Editing an antibody Fv against a CARD domain-containing protein

The target was a CARD domain-containing protein from Testudinoidea.

Target sequence: FRHSLTILLNPAGSGGKGQQPEPSDSATGKEEEHFVDRYRVQLIERTTPVEPILDLLHGTVLDNEQYQTIRSGSTSQEKMRKLYQLMPSWNKKCKDQFYEALKAKNRFLIEDLEGN

Starting heavy chain (HC) and light chain (LC), each numbered sequentially: VH: DVQLQESGPSLVKPSQTLSLTCSVTGDLSIVDGWSWIRKFPGNRLEYMGYVLSDGVTYYNPSLKSRISITRDTSKNQYYLDLNSVTTEDTATYYCANESLDYWGQGTLVTVSA VL: DIVLTQSPATLSVTPGNSVSLSCRASQSVRSALHWYQQKSHESPRLLIKYASTLMSGIPSRFRGRGRGTRFRLSINSVETEDFGMYFCQQNRGTPWTFGGGTKLEIK

Structure prediction before any mutation:
Amino acid sequence: FRHSLTILLNPAGSGGKGQQPEPSDSATGKEEEHFVDRYRVQLIERTTPVEPILDLLHGTVLDNEQYQTIRSGSTSQEKMRKLYQLMPSWNKKCKDQFYEALKAKNRFLIEDLEGN
Amino acid sequence: DVQLQESGPSLVKPSQTLSLTCSVTGDLSIVDGWSWIRKFPGNRLEYMGYVLSDGVTYYNPSLKSRISITRDTSKNQYYLDLNSVTTEDTATYYCANESLDYWGQGTLVTVSA
Amino acid sequence: DIVLTQSPATLSVTPGNSVSLSCRASQSVRSALHWYQQKSHESPRLLIKYASTLMSGIPSRFRGRGRGTRFRLSINSVETEDFGMYFCQQNRGTPWTFGGGTKLEIK
């Protein structure tokens, strides 16, 4: 039950900064940018409800303290903003799991963002 | 609700750095970052870039390495620095939140000798 | 860059009549197309998000539709406060871009 001790090691793969290449400064990194980073503004604004997505991430990407902190947000947007504050510490695997949770619980939004 | 106000010089000489401040009041819990946008003579709008609540930035490639967007969260202030300006940088500059819902009044900056 | 082309550049209308403004994207933006109004000496005002979602406080005479590359903003029974510039904006792809605008003016 001591998930807080492993926050930086388990879900994020630790140490490694998850920063995506900045498209404005040195590289045209658009093709390497993760879906959840690329669409951050739209995902924060449009994802609702958020709690089912958090439930899928609980115990894998989110430890219990993180899970409860994010759930404490009063709106879907606030919950998503809290979730994204963890994003810099996530590796690709964590971001992939978040993407799959979004796809499982908000399929139409994800299909709209991906194309069709 | 969120209110934004741009401030800074209205006249900047070529080759200097244009520096603007966005002062923000209101409920900051409803935003995830801050953007700068400019409107050129002739009504062309250009998105310049953002800084998000966790410090992540994005800059329009058209501005190359000339642009920097920073913040001082203790003062609720956000800053635009645009280096090596030319007369082509003459525009009205706006700050806004990251999703462009809330905008400041805009401030006209003229770049002229 | 995704280019947004607005037409017409200027639209003259008598209050009470209805109008439709066009925005065309050079590549698909899906639903990530937003509409702003800017009156003289004011900042842009968000009217419609994601092609068709009317923002709170915006009169119901405004309606957006479209998806992909073709979008329209309709104003039913134009009122005198509606005159000004209208811009479309996309946030599907970086850099985020604006259209060149349509000026709605009194006939």

Every structure and effect described here was computed, with no laboratory measurement behind it.

The first variant, LC R30S + LC Y50K, gave a predicted loss against the starting design, which served as the reference until a variant improved on it. R30 in CDR-L1 had hydrogen-bonded to the backbone of target D112, while Y50 in CDR-L2 had lain against target Q42, E45 and R46 and hydrogen-bonded to E45. The variant had no reliable pose, and the two edits could not be judged separately.

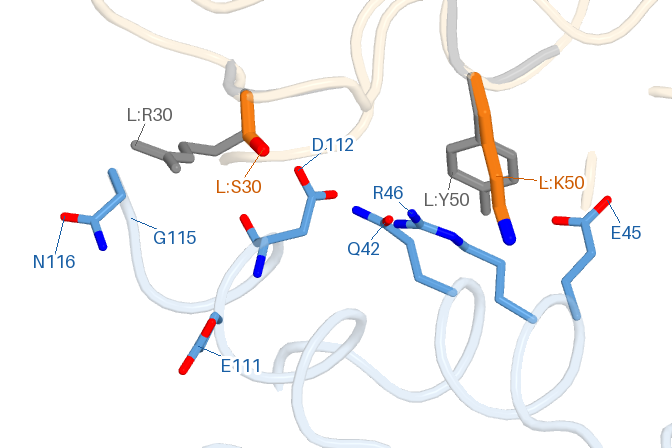
LC R30S + LC Y50K overlaid on the reference pose near target E45, R46 and D112, with old side chains gray, new ones orange and target residues blue. The close-ups each come from a single predicted structure, whose polar contacts are dashed; the discussion ignores those that don't recur across predictions.

LC A32K was predicted to weaken binding. This CDR-L1 alanine had only grazed target Q42. No dependable pose emerged with lysine, whose long, charged side chain may have been hard to accommodate so near target R46.

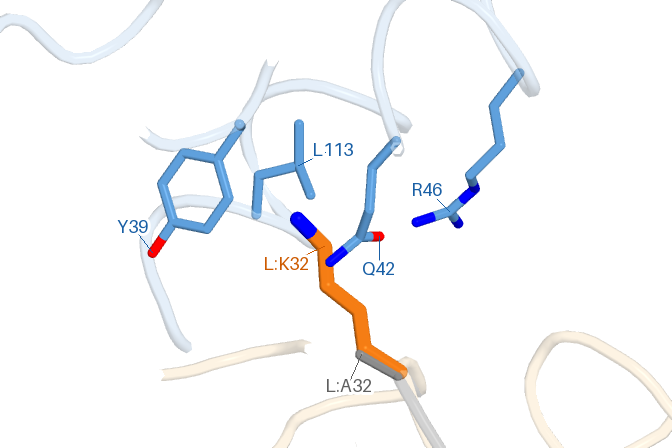
LC A32K overlaid on the reference pose, with target Y39, Q42, R46 and L113.

HC D32L also brought a predicted loss. The CDR-H1 aspartate had formed a salt bridge with target R40 and rested against I44 and R81. The variant's placement was uncertain, but leucine cannot pair with arginine, so losing the charge was a plausible cause.

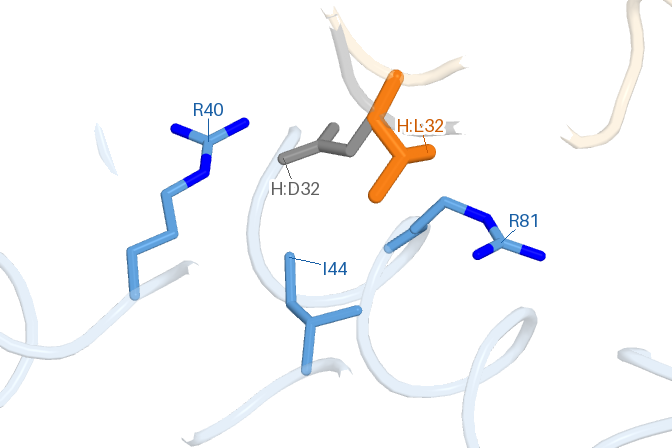
HC D32L overlaid on the reference pose, with target R40, I44 and R81.

HC Y58F left predicted binding about the same. Neither ring made a lasting target contact from this CDR-H2 position, so the hydroxyl seemed dispensable. The pose moved and HC E98 met target V41, but the starting design remained the reference.

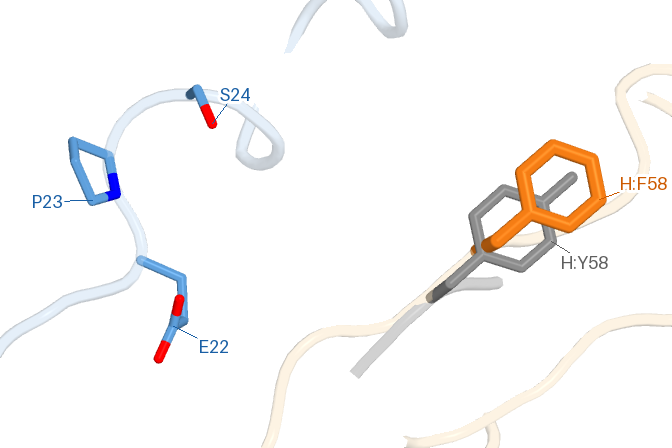
HC Y58F, with target E22, P23 and S24.

HC L52F + LC T94Q produced a predicted gain. In CDR-H2, L52 had touched only target R40, whereas the larger phenylalanine reached V41 too. In CDR-L3, T94 had lacked a stable partner, and glutamine just brushed target E33. The pose adjusted, adding a hydrogen bond from HC S99 to target E45. Wider nonpolar contact may have helped, though neither edit was tested alone. Both were carried into the new reference.

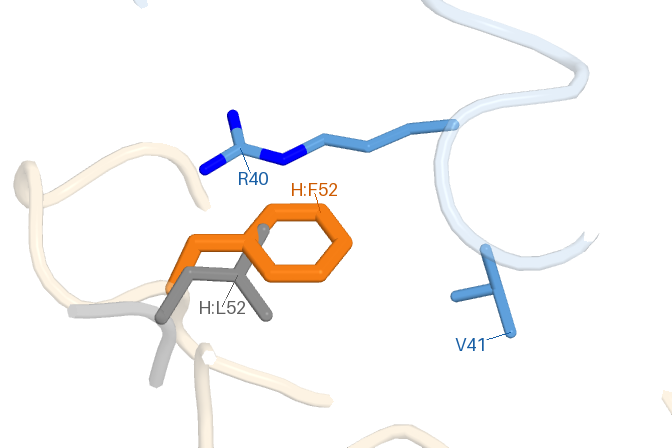
HC L52F, with target R40 and V41.

HC D32W + HC D54N was predicted to weaken binding. Both aspartates, in CDR-H1 and CDR-H2 respectively, had formed salt bridges with target R40. In a shifted pose, tryptophan lay against target R81, K82 and Q85, and asparagine hydrogen-bonded to the Y84 backbone. HC S29 also lost its backbone bond to target R81. The new contacts apparently could not replace the charge pairs, in keeping with HC D32L.

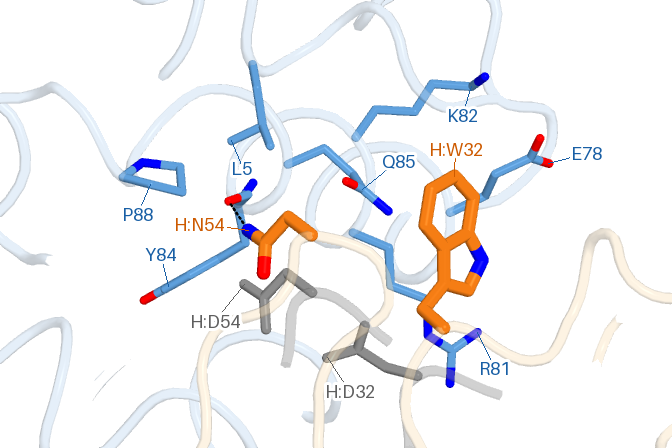
HC D32W + HC D54N, with target R81, K82, Y84, Q85 and P88.

LC A32V made little predicted difference and was not kept. Valine pressed more fully against target Q42 than alanine had, and as the pose moved, LC N91 gained a hydrogen bond to Q42. LC R92 traded its bond to the target D112 backbone for one to E114, while LC R30 lost both a hydrogen bond and a salt bridge to D112. These changes may have cancelled out.

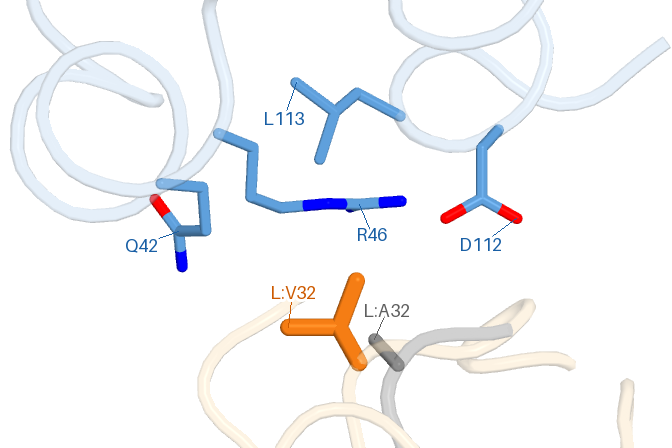
LC A32V, with target Q42, R46, D112 and L113.

HC F52L + LC S31L was roughly neutral in the prediction, so the reference stood. Restoring HC L52 gave up the contact with target V41, and the bond from HC S99 to target E45 disappeared. At position 31 of CDR-L1, leucine only skimmed target R46 and D112, as serine had. Unless the edits offset each other, this cautioned against crediting phenylalanine alone for the earlier gain.

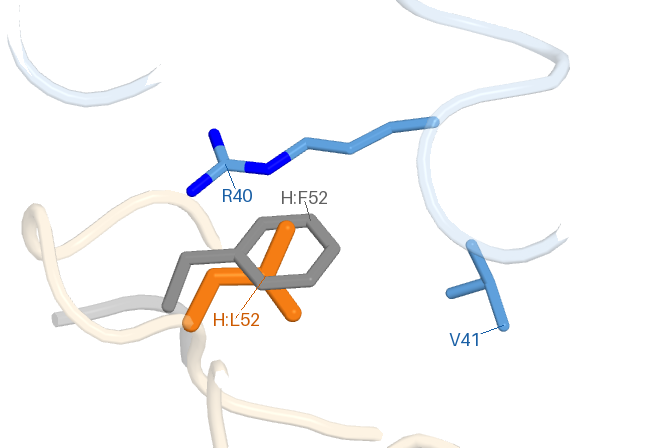
HC F52L, with target R40 and V41.

LC Y50D led to a large predicted loss and no trustworthy pose. Tyrosine had spanned target Q42, E45 and R46. Aspartate removed that broad surface and would put a negative charge near E45, either of which could have hurt.

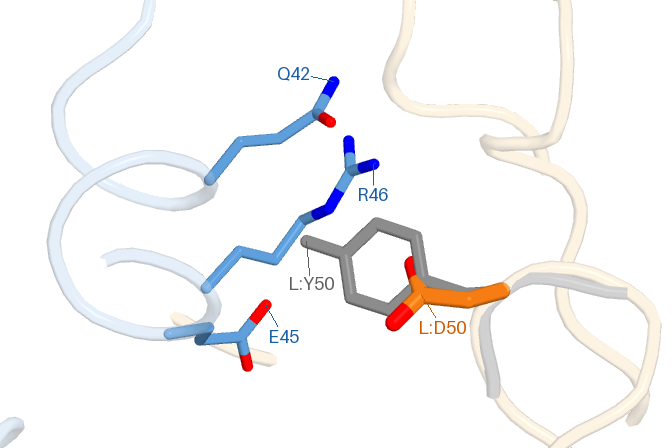
LC Y50D overlaid on the reference pose, with target Q42, E45 and R46.

For LC W96F, the result was a predicted loss. Both rings touched target V41 from CDR-L3, but the pose changed with the smaller one. HC E98 gained a salt bridge to target R81 and LC N91 a hydrogen bond to target E45. Meanwhile, HC S29 lost target R81, LC R30 lost G115 and LC Y50 lost Q42. Tryptophan's bulk may have helped seat the surrounding loops.

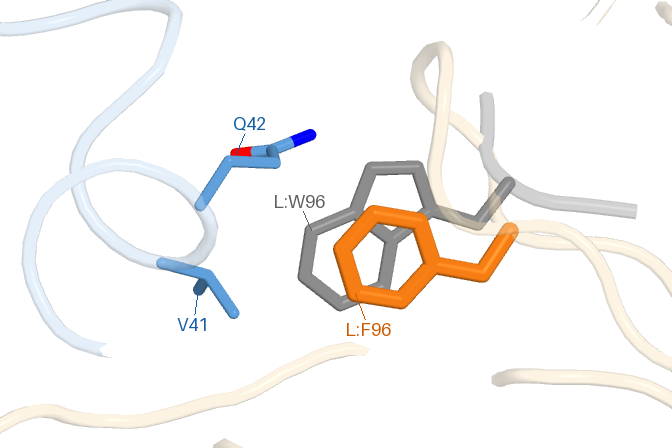
LC W96F, with target V41 and Q42.

LC R30G was predicted to strengthen binding and became the reference. Arginine had made a salt bridge with target D112, bonded to the D112 and N116 backbones and leaned on G115. Glycine scarcely reached D112. In the resulting pose, however, LC S31 bonded to target D112 through its own backbone, and LC R92 gained bonds to target Y39 and the E114 backbone while releasing that of D112. Removing a well-connected side chain may have freed its neighbors to fit better.

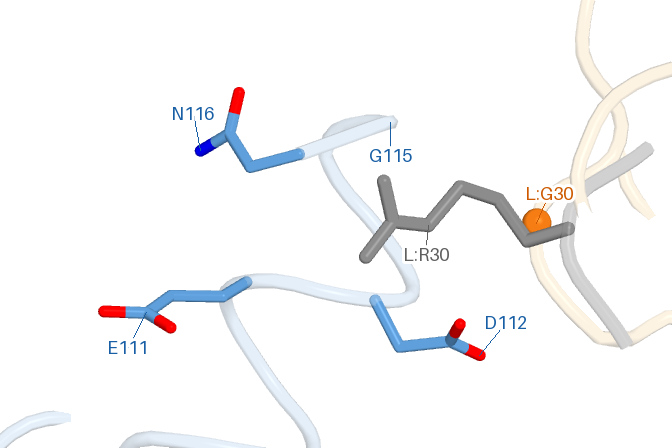
LC R30G, with target E111, D112, G115 and N116.

LC S31R + LC K49T caused a large predicted loss, leaving the pose unresolved. S31 had held target D112 through both backbone and side chain, and the framework residue K49 had formed a salt bridge with target E45. Threonine could not keep that bridge, and arginine may have crowded D112, but the share of each edit was unknown.

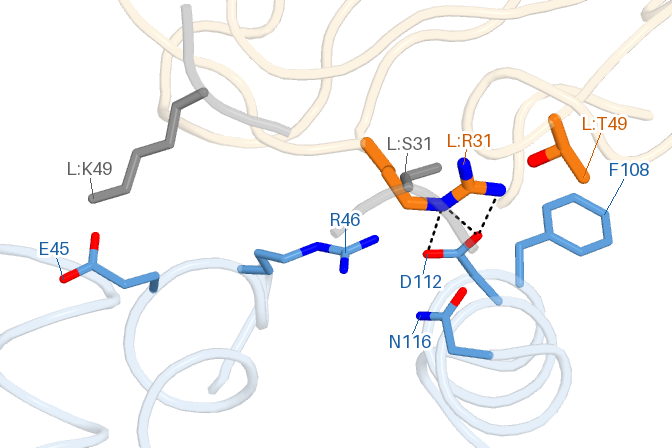
LC S31R + LC K49T, with target E45, R46, F108, D112 and N116.

LC K49R was predicted to weaken binding sharply. Arginine retained the positive charge that lysine had offered target E45, yet no convincing pose was found. The contacts did not explain why, though the site may have needed lysine's slimmer tip as well as its charge.

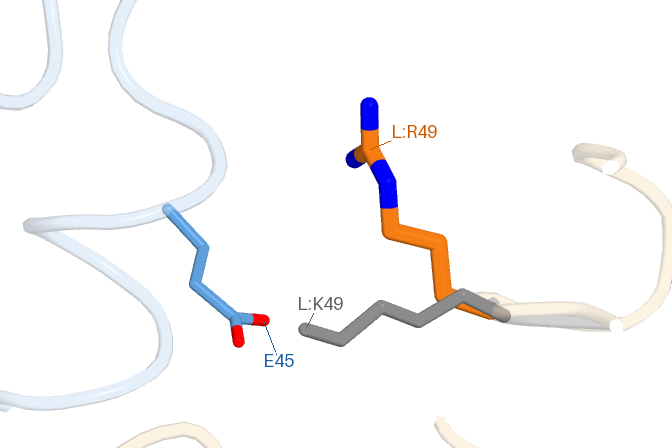
LC K49R, with target E45.

HC I30W + LC R92Y came out as a predicted loss. In CDR-H1, isoleucine had hardly met target R81, and W30 hydrogen-bonded to it through the backbone. HC D32 also gained a bond to target Q85 as the pose shifted. In CDR-L3, however, R92 had bonded to target Y39 and the L113 and E114 backbones, and tyrosine kept only L113. That thinner network was a likely cause, although the edits were not separated.

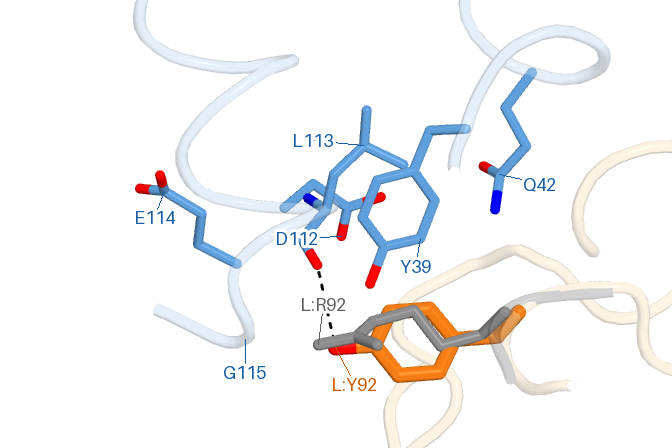
LC R92Y, with target Y39, L113 and E114.

LC A32V, tried again on the current reference, gave a large predicted gain and was carried forward. Alanine had grazed only target Q42, while valine lightly touched Q42, R46, D112 and L113. The pose shifted so that LC S28 bonded to the target G115 backbone and LC N91 to target Q42. LC R92 now bonded to target Y39 through its backbone instead of its side chain, and HC S99 let go of target E45. The only difference from the earlier, neutral attempt was LC R30G. With no R30 contacts to sacrifice, the fit favored by valine may have come at less cost.

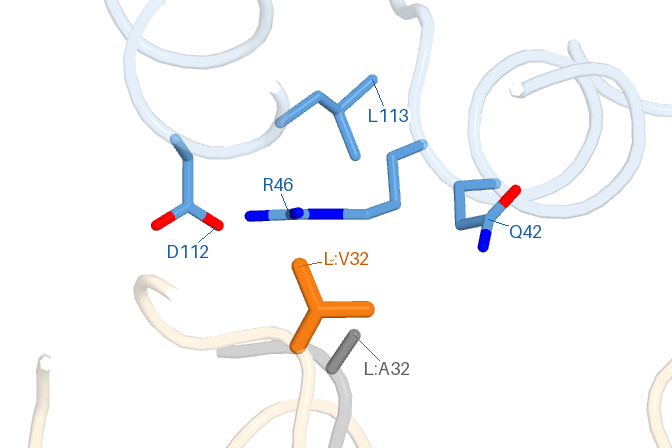
LC A32V, with target Q42, R46, D112 and L113.

With LC Y50S, the predicted loss was large. In place of tyrosine's contacts with target Q42, E45 and R46, serine made only a faint one with R46 in an altered pose. A hydroxyl on so short a side chain apparently could not stand in for the ring.

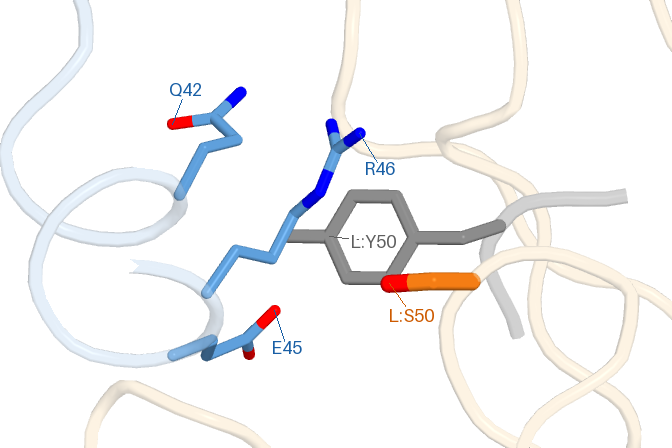
LC Y50S, with target Q42, E45 and R46.

LC Y50L was likewise predicted to weaken binding greatly. Leucine rested on target R46 but missed Q42 and E45. The pose moved, and HC D32, S53 and D54 lost contacts with target I44, Q85 and P88, respectively. Together, the replacements suggested that tyrosine's breadth and hydrogen bond helped position both chains.

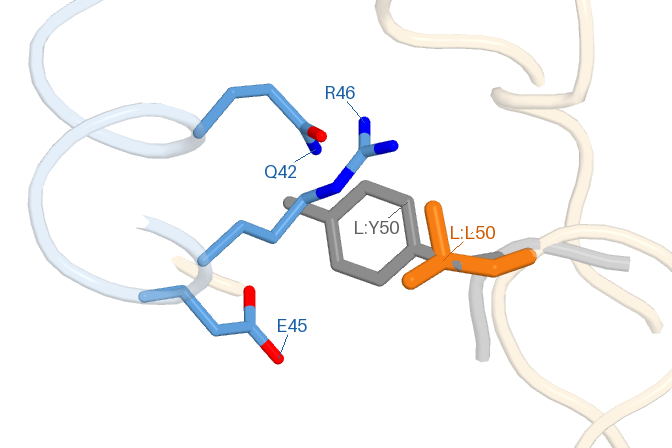
LC Y50L, with target Q42, E45 and R46.

The best design overall carried HC L52F + LC R30G + LC A32V + LC T94Q. It showed a large predicted gain over the start and a confidently modelled interface.

Final sequences: VH: DVQLQESGPSLVKPSQTLSLTCSVTGDLSIVDGWSWIRKFPGNRLEYMGYVFSDGVTYYNPSLKSRISITRDTSKNQYYLDLNSVTTEDTATYYCANESLDYWGQGTLVTVSA VL: DIVLTQSPATLSVTPGNSVSLSCRASQSVGSVLHWYQQKSHESPRLLIKYASTLMSGIPSRFRGRGRGTRFRLSINSVETEDFGMYFCQQNRGQPWTFGGGTKLEIK

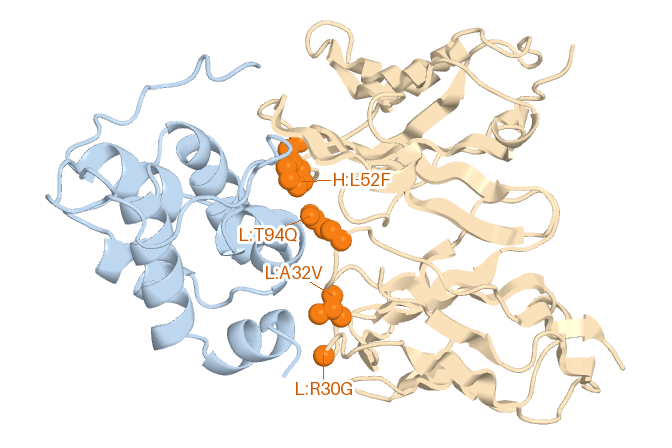
The final complex, with the target pale blue, the binder pale orange and side chains that differ from the start as orange spheres.

Against this target, the predictions favor acidic side chains at HC 32 and 54 for target R40, tryptophan at LC 96 for V41, lysine at LC 49 for E45, and tyrosine at LC 50 across Q42, E45 and R46. At the target's C-terminal end, they favor LC R92 bonding to the L113 and E114 backbones, with LC S31 and R67 meeting D112. Glycine at LC 30 combined with compact, nonpolar valine at LC 32 gave the best predicted fit. HC F52, covering target R40 and V41, and LC Q94, which ended up hydrogen-bonded to target E33, were favored as a pair. The predictions argue against removing the charges facing R40, shrinking the rings at LC 50 and 96, placing lysine at LC 32, or treating arginine as interchangeable with lysine at LC 49.